Redesigning a nanobody against a DUF3060 protein

The target is a DUF3060 domain-containing protein from Mycobacteriaceae.

Target sequence: MVTAPAAHAIYGDTHIVGQGIRQTVDCNDATLYVLGSQNIINVVGSCWAITVQGSSNTIIADTVVNDITVYGIDQTVFFHNGEPALIDRGRELGMANRLQRVPA

Starting nanobody: QVQLVESGGGLVQAGGSLRLSCVVSGSISSNYNAGWYRQAPGKQRELVAAITSEGETAYVDSVKGRFTISKDNAKKTVYLQMNSLKPEDTADYFCNLLDFSRRDYFVWGQGTQVTVSS

Folding the sequences together gives this model.
């Protein structure tokens, strides 16, 4: 039986590190960092930023203020509100990532 | 400018072991996350293992218990120890580093080929 790691805070920021984690977290106006594979994270409240590393992670966020930055491939970040900069570092290698505002 | 050089790949029989190395040259802080990715012919590149600047690790299920990621900050080197290799592990292996202090290092190396024969 696989136990998913819990999200943890480092200096006010939320860090999720693992494989196949399914969680709902609140950024508490700070940055969400996700590192791993096949994580599915629902985010409530407001984030300053979201940074995702790895492959095949999915983040569904409410409000993001400053930026959404993705490294790796097959990453999906949907958000409802805010005007963040959308920064896809996988694009230079032709890697498919999806950073997109979606209706709530 | 940061450069990454992967090494340690080769041809190995199923059940064997290999240790990959990723050596960082140039200026980089010791505060970085690292990942090993692989890309098999006709497939999309995928993360295999990752390690944070504080040493926390993540592995995809297909390699958990067989592969171990580690890093040596003094040598600016990231390792992937691959044990109990299977033909399905055949791929080009790439390392990637991100300076988590927001210095923007996102460089990929040229890769090292691993071929596992049955």
């Amino acid at each position: 039986m696989v136990t998913a790691p819990a999200a943890h805070a480092i200096y006010g920021d939320t860090h999720i590190v693992g494989q196949g984690i399914r969680q709902t977290v609140d950024c508490n106006d700070a940055t969400l960092y996700v590192l791993g594979s096949q994580n599915i994270i629902n985010v409530v409240g407001s984030c300053w930023a979201i940074t995702v590393q790895g492959s095949s992670n999915t983040i569904i966020a409410d409000t993001v203020v400053n930026d959404i930055t993705v490294y790796g491939i097959d990453q999906t970040v949907f958000f409802h509100n805010g005007e963040p900069a959308l920064i896809d570092r996988g694009r230079e290698l032709g890697m498919a990532n999806r950073l997109q505002r979606v209706p709530a | 400018q940061v450069q990454l050089v992967e090494s340690g790949g080769g041809l190995v029989q199923a059940g064997g072991s290999l240790r990959l190395s990723c050596v960082v040259s140039g200026s980089i802080s010791s505060n970085y996350n690292a990942g090993w990715y692989r890309q098999a012919p006709g497939k999309q590149r995928e993360l295999v293992a990752a390690i944070t600047s504080e040493g926390e690790t993540a592995y995809v299920d297909s390699v958990k218990g067989r592969f171990t990621i580690s890093k040596d900050n003094a040598k600016k080197t990231v390792y992937l120890q691959m044990n109990s290799l299977k033909p399905e592990d055949t791929a080009d292996y790439f390392c990637n580093l991100l300076d988590f202090s927001r210095r923007d290092y996102f460089v990929w190396g040229q890769g090292t080929q691993v071929t596992v024969s049955s």

Every structure and binding outcome here comes from computation rather than experiment.

Q: Does Arg102Asn, in the binder's CDR3, reduce affinity for the target?

A: No, predicted affinity stays about the same. Neither side chain holds a contact with the target, although binder Phe106 loses its packing against target Tyr71. The starting design remains the baseline, which each round builds on and only an improvement replaces.

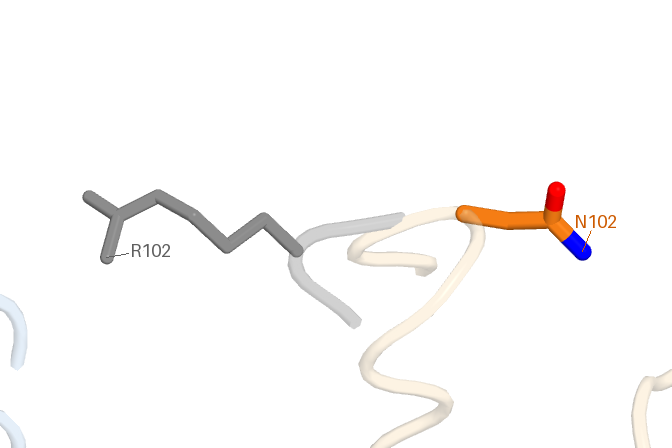
Arg102Asn, with the old binder overlaid on the new pose, shows the old side chain in gray and the new in orange, with no target residues (otherwise blue) in range. Each close-up shows one of several predicted models, with close polar atoms joined by dashes; the discussion ignores those that don't recur across predictions.

Q: What happens to binding with Asn33Gln/Glu54Leu, in CDR1 and CDR2?

A: Predicted binding gets much weaker. In the baseline, Asn33 rests against target Leu35 and hydrogen-bonds to target Gln53, while Glu54 only grazes target Ile10. The variant cannot be placed reliably, and this round alone cannot separate the two changes.

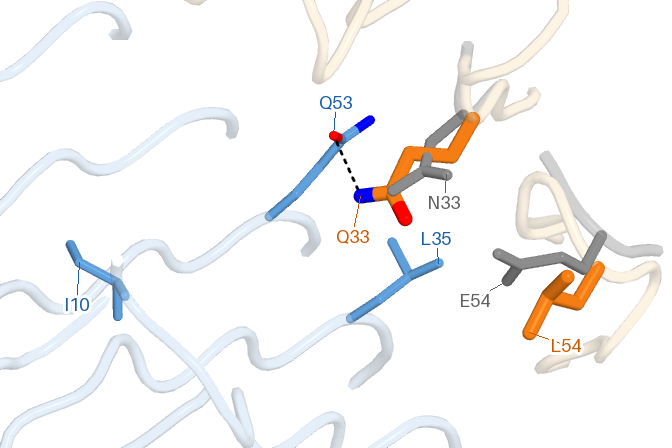
Asn33Gln/Glu54Leu is shown with target Ile10, Leu35 and Gln53.

Q: Is Asn33Thr/Ala58Phe, in CDR1 and CDR2, likely to harm binding?

A: Yes, the predicted harm is large. Thr33 still meets target Leu35 but lacks the hydrogen bond to Gln53. Phe58 reaches beyond target Gly18 to Gln19 and Gly36, while binder Thr52 leaves target Val17. The missing bond, the bulky ring or both could be responsible.

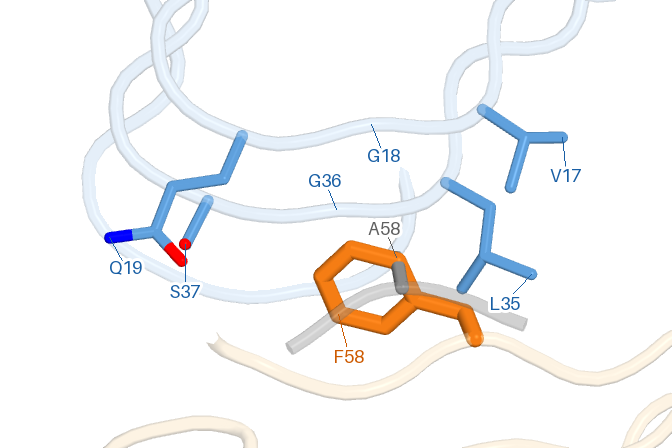
Ala58Phe is shown with target Val17, Gly18, Gln19 and Gly36.

Q: What's the verdict on Glu54Gly, in CDR2?

A: Neutral, with predicted binding roughly unchanged. Glycine gives up the faint contact with target Ile10, suggesting that the glutamate contributes little.

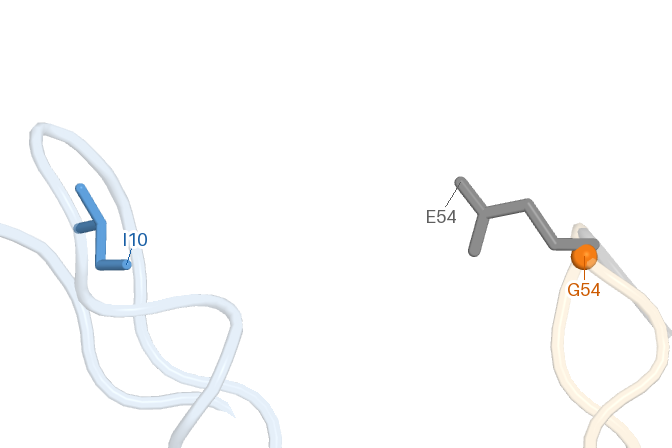
Glu54Gly is shown with target Ile10.

Q: Does Asn33Gln alone reduce affinity?

A: Yes, predicted affinity falls sharply, and no reliable complex emerges. Glutamine keeps the amide but adds a carbon, so the fit against target Leu35 and Gln53 probably depends on length. This change could by itself explain the Asn33Gln/Glu54Leu result.

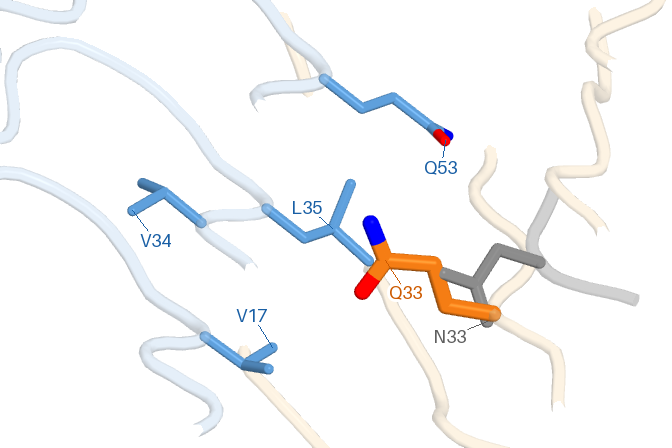
Asn33Gln is shown with target Val17, Val34, Leu35 and Gln53.

Q: What happens if we go with Glu56Asn, in CDR2?

A: Modelled binding gets far weaker. Glu56 hydrogen-bonds to target His8 and lies against Val17. The shorter, neutral asparagine may be unable to do either, but the variant's placement is too uncertain to tell.

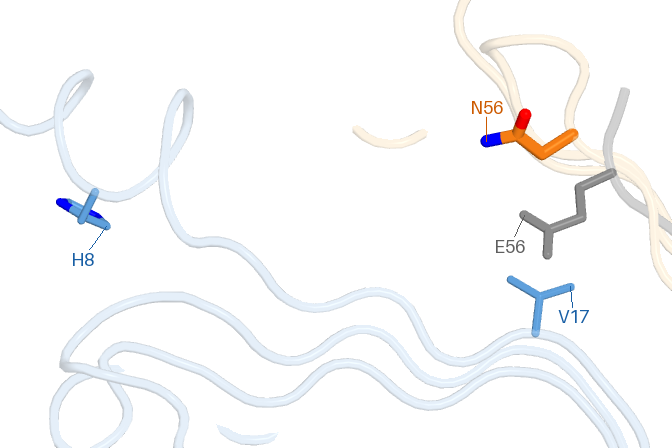
Glu56Asn is shown with target His8 and Val17.

Q: Is Asn33Arg, in CDR1, likely to be harmful?

A: Yes, it is predicted to be very harmful, and it yields no dependable binding arrangement. A long, charged side chain probably fits poorly where the compact asparagine meets target Leu35 and Gln53.

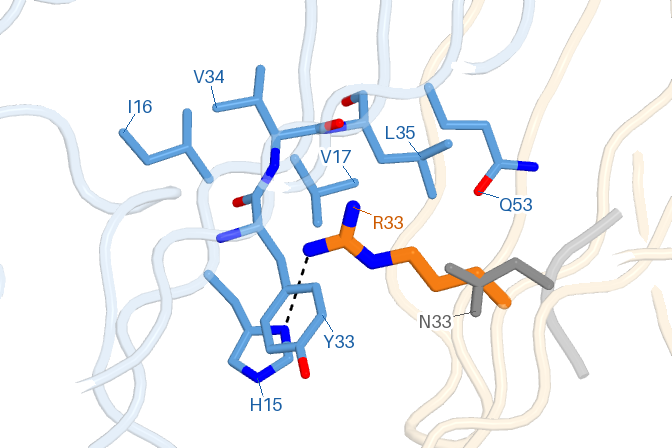
Asn33Arg is shown with target His15, Tyr33, Leu35 and Gln53.

Q: What's the verdict on Ala58Val, in CDR2?

A: Favourable: predicted binding improves. Alanine touches only target Gly18, whereas valine also reaches Val17 and Gln19. A small branched, nonpolar group plausibly fills the space over the glycine, which has no side chain. Ala58Val joins the baseline.

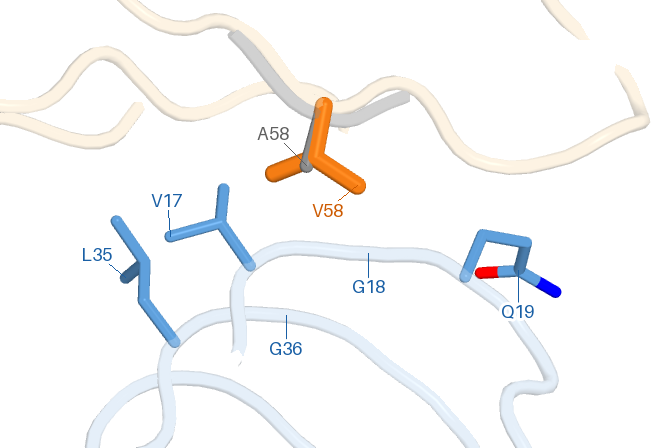
Ala58Val is shown with target Val17, Gly18 and Gln19.

Q: Does Phe106Pro, in CDR3, reduce affinity?

A: Yes, it lowers predicted affinity. Phenylalanine lies against target Tyr71, while proline makes no lasting contact. Losing that packing is a likely cause, and proline may also constrain the loop.

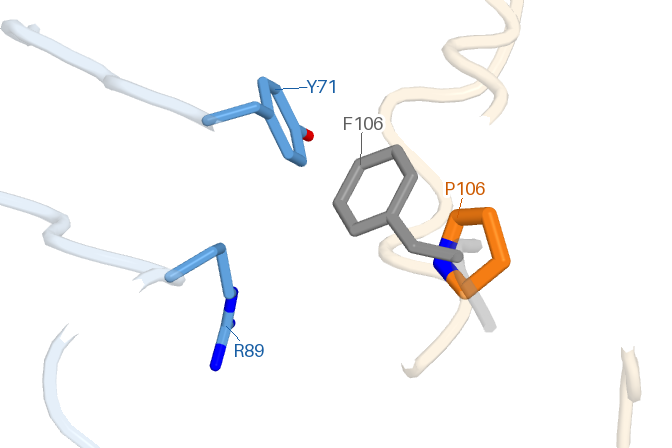
Phe106Pro is shown with target Tyr71 and Arg89.

Q: What happens with Tyr59Gln, in CDR2?

A: Very little, as computed binding is roughly unchanged. Both side chains merely brush target Gln19, so this position seems peripheral. The baseline keeps Tyr59.

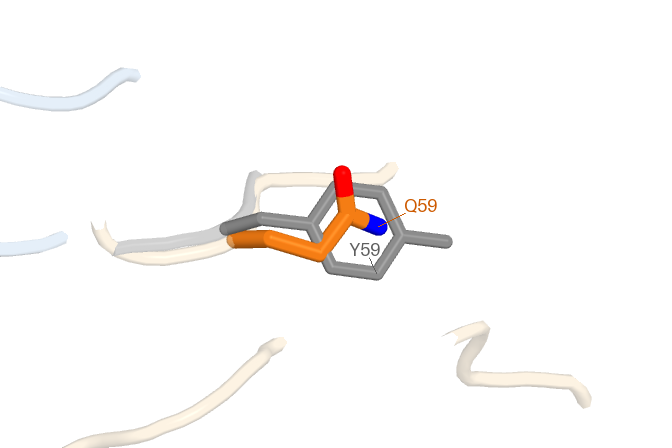
Tyr59Gln is shown with no target residue close enough to draw.

Q: Is Ile51Pro, in CDR2, likely to hurt binding?

A: Yes, a large loss is predicted. Ile51 has no stable target contact, yet with proline, which skims target Val17, the binder shifts. Binder Asn33 loses target Leu35 and Gln53, binder Tyr37 moves its hydrogen bond from the backbone of target Gly54 to that of Gly36, and binder Gln44 bonds to target Gln38. Proline probably distorts the backbone that supports the binding face.

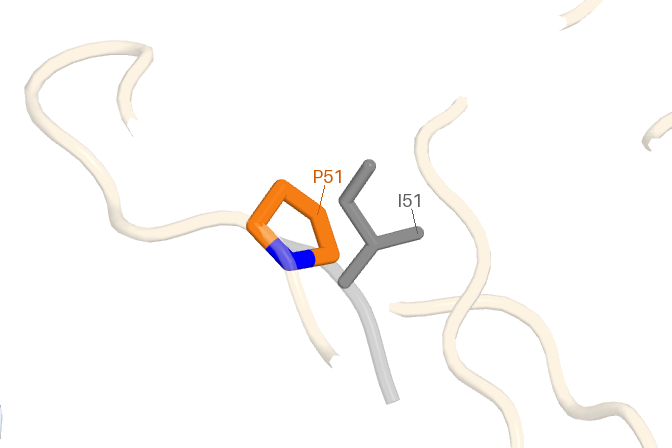
Ile51Pro is shown with no target residue close enough to draw.

Q: What's the verdict on Ser101Gly/Phe106Glu, both in CDR3?

A: Favourable, with stronger predicted binding. Position 101 makes no steady contact before or after, and Glu106 lies against target Tyr71 as phenylalanine does. Binder Asp61 gains target Gln19, while binder Asn33 loses target Leu35. These contacts do not clearly explain the gain, and neither change can take the credit alone. Both enter the baseline.

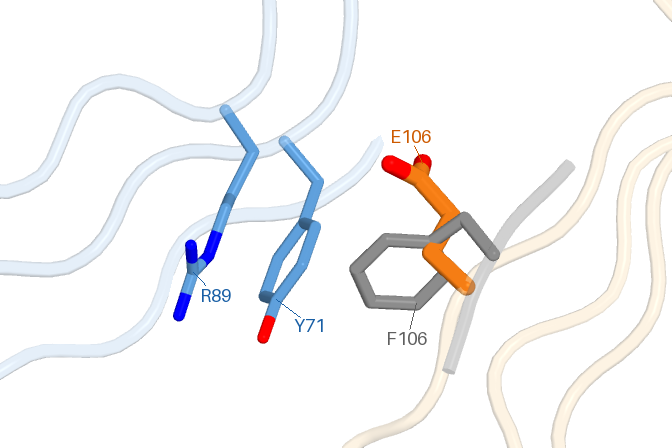
Phe106Glu is shown with target Tyr71 and Arg89.

Q: Does Glu106Arg reduce affinity?

A: Yes, expected affinity drops steeply. Arginine loses the contact with target Tyr71, and binder Val58 slips away from target Gln19 and Gly36. As with proline here, leaving Tyr71 may be the cost. Repulsion from target Arg89 could add to it.

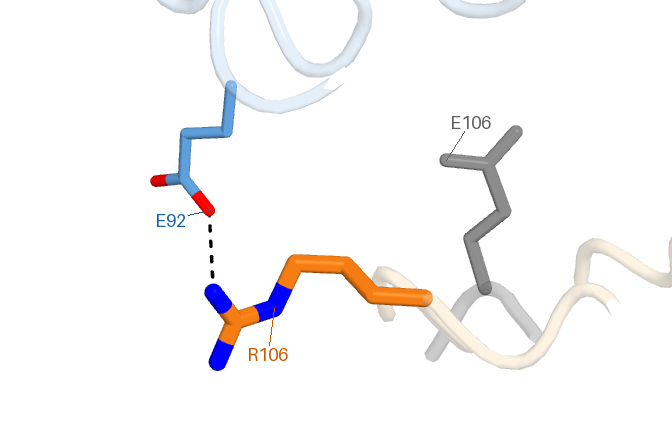
Glu106Arg is shown with target Glu92, the old binder overlaid on the new pose.

Q: What happens if we try Val58Asp, in CDR2?

A: Predicted binding becomes much weaker. Aspartate keeps target Val17 and Gly18 and hydrogen-bonds to the Gln19 backbone, but gives up valine's packing against Gln19 and Gly36. Binder Asp61 also loses target Gln19. The new bond probably cannot repay the lost packing and the partial burial of a charge.

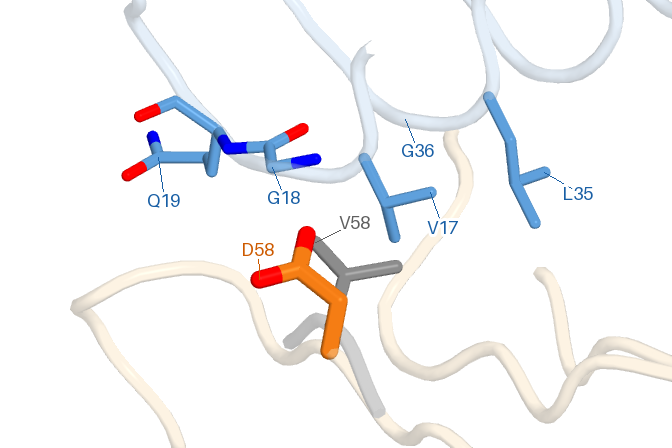
Val58Asp is shown with target Val17, Gly18, Gln19 and Gly36.

Q: Is Leu98Val, in CDR3, likely to be harmful?

A: No, it is predicted to help. Valine keeps leucine's contacts with target Gln53 and Tyr71, and its smaller size may let the surfaces settle differently. Binder Gln44 gains target Asp74, binder Leu47 gains target Ser37, and binder Glu106 hydrogen-bonds to the target's Gly72 backbone. Meanwhile, binder Arg45, Thr52 and Trp108 lose target Met95, Val17 and Leu93, respectively. Leu98Val joins the baseline.

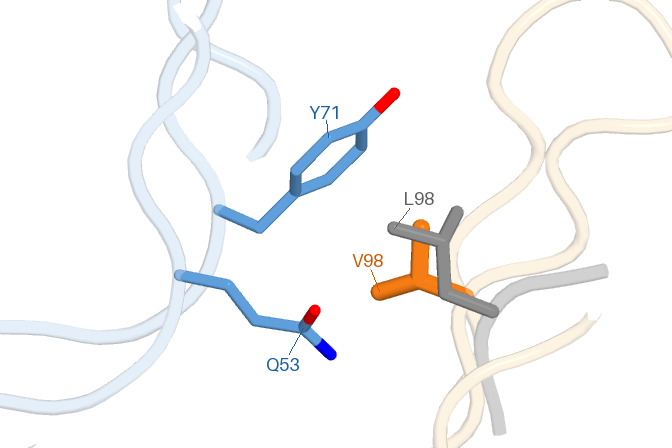
Leu98Val is shown with target Gln53 and Tyr71.

Q: What's the verdict on Asp104Thr, in CDR3?

A: Neutral, with modelled binding about the same. A hydrogen bond to target Tyr71 gives way to packing against it. Binder Thr52 and Phe100 pick up target Val17 and Gln53, respectively, while binder Leu47 loses target Ser37. The trades seem to cancel, and Asp104 stays.

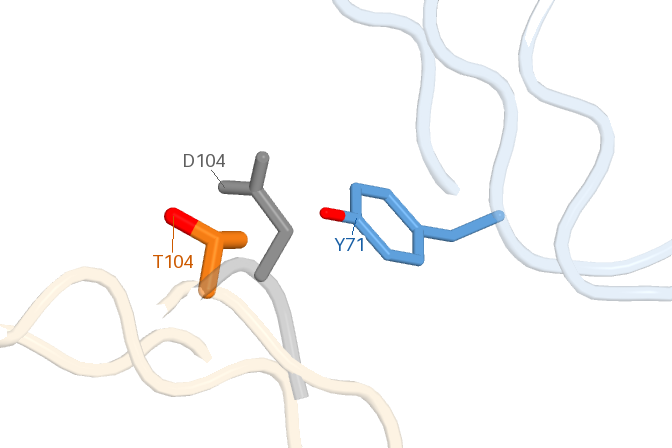
Asp104Thr is shown with target Tyr71.

Q: Does Asn33Tyr/Asp104Glu, in CDR1 and CDR3, reduce affinity?

A: Yes, predicted affinity is greatly reduced. The new tyrosine hydrogen-bonds to target His15 and presses against target Tyr33, Leu35 and Gln53, but lacks asparagine's bond to Gln53, which now pairs with binder Asn96. Glu104 loses the bond to target Tyr71 and sits near the like charge of target Asp67. Contacts with target Ser37, Ile73 and Asp74 are also lost, though others form. Crowding, repulsion or both may be responsible, and neither change is kept.

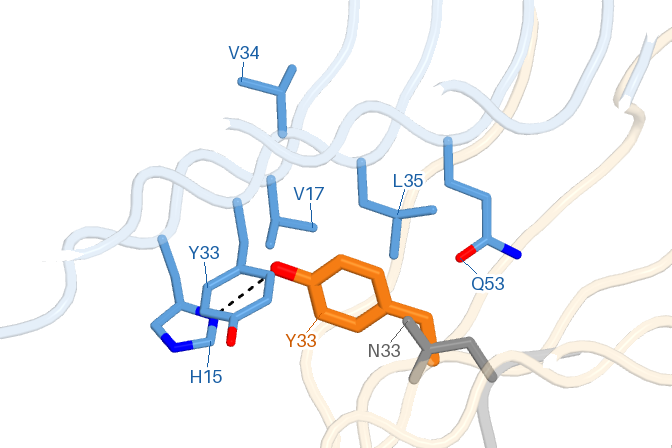
Asn33Tyr is shown with target His15, Tyr33, Leu35 and Gln53.

The best design overall carries Ala58Val/Leu98Val/Ser101Gly/Phe106Glu. Its interface is modelled with confidence, and it is predicted to bind far better than the start.

Final nanobody: QVQLVESGGGLVQAGGSLRLSCVVSGSISSNYNAGWYRQAPGKQRELVAAITSEGETVYVDSVKGRFTISKDNAKKTVYLQMNSLKPEDTADYFCNLVDFGRRDYEVWGQGTQVTVSS

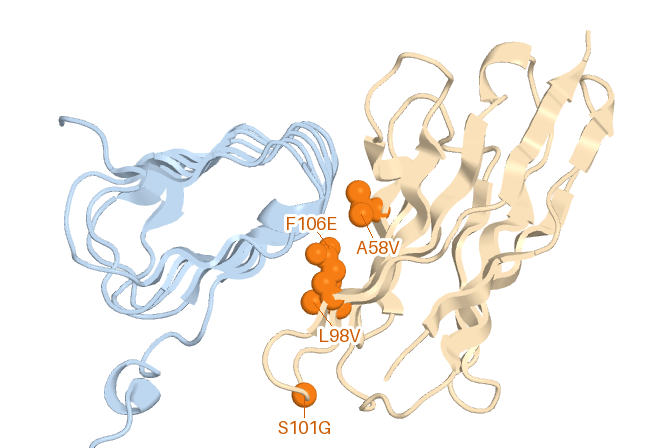
The final complex shows the target in pale blue and the binder in pale orange, with changed side chains as orange spheres.

The predictions favour a binder with compact side chains against the target's strands. Valine suits binder position 58, over target Val17, Gly18, Gln19 and Gly36, and position 98, against target Gln53 and Tyr71. Binder Asn33 bonds to target Gln53, and every variant replacing it fares far worse. At binder position 56, beside target Val17, glutamate is strongly preferred to asparagine.

Around target Tyr71, the models favour a residue at binder position 106 that stays in contact, as glutamate does in a loop carrying Gly101, while position 104 accepts aspartate or threonine. The binder's framework also contributes, though no round tests it: Tyr37 and Leu47 hydrogen-bond to target Gly54 and Ser55, Gln44 meets target Ile73 and Asp74, and Trp108 covers target Met95.

Binder positions 54, 59 and 102 tolerate the single changes tried, without gain. The predictions argue against longer side chains at 33, aspartate at 58, arginine at 106, and proline at 51 or 106.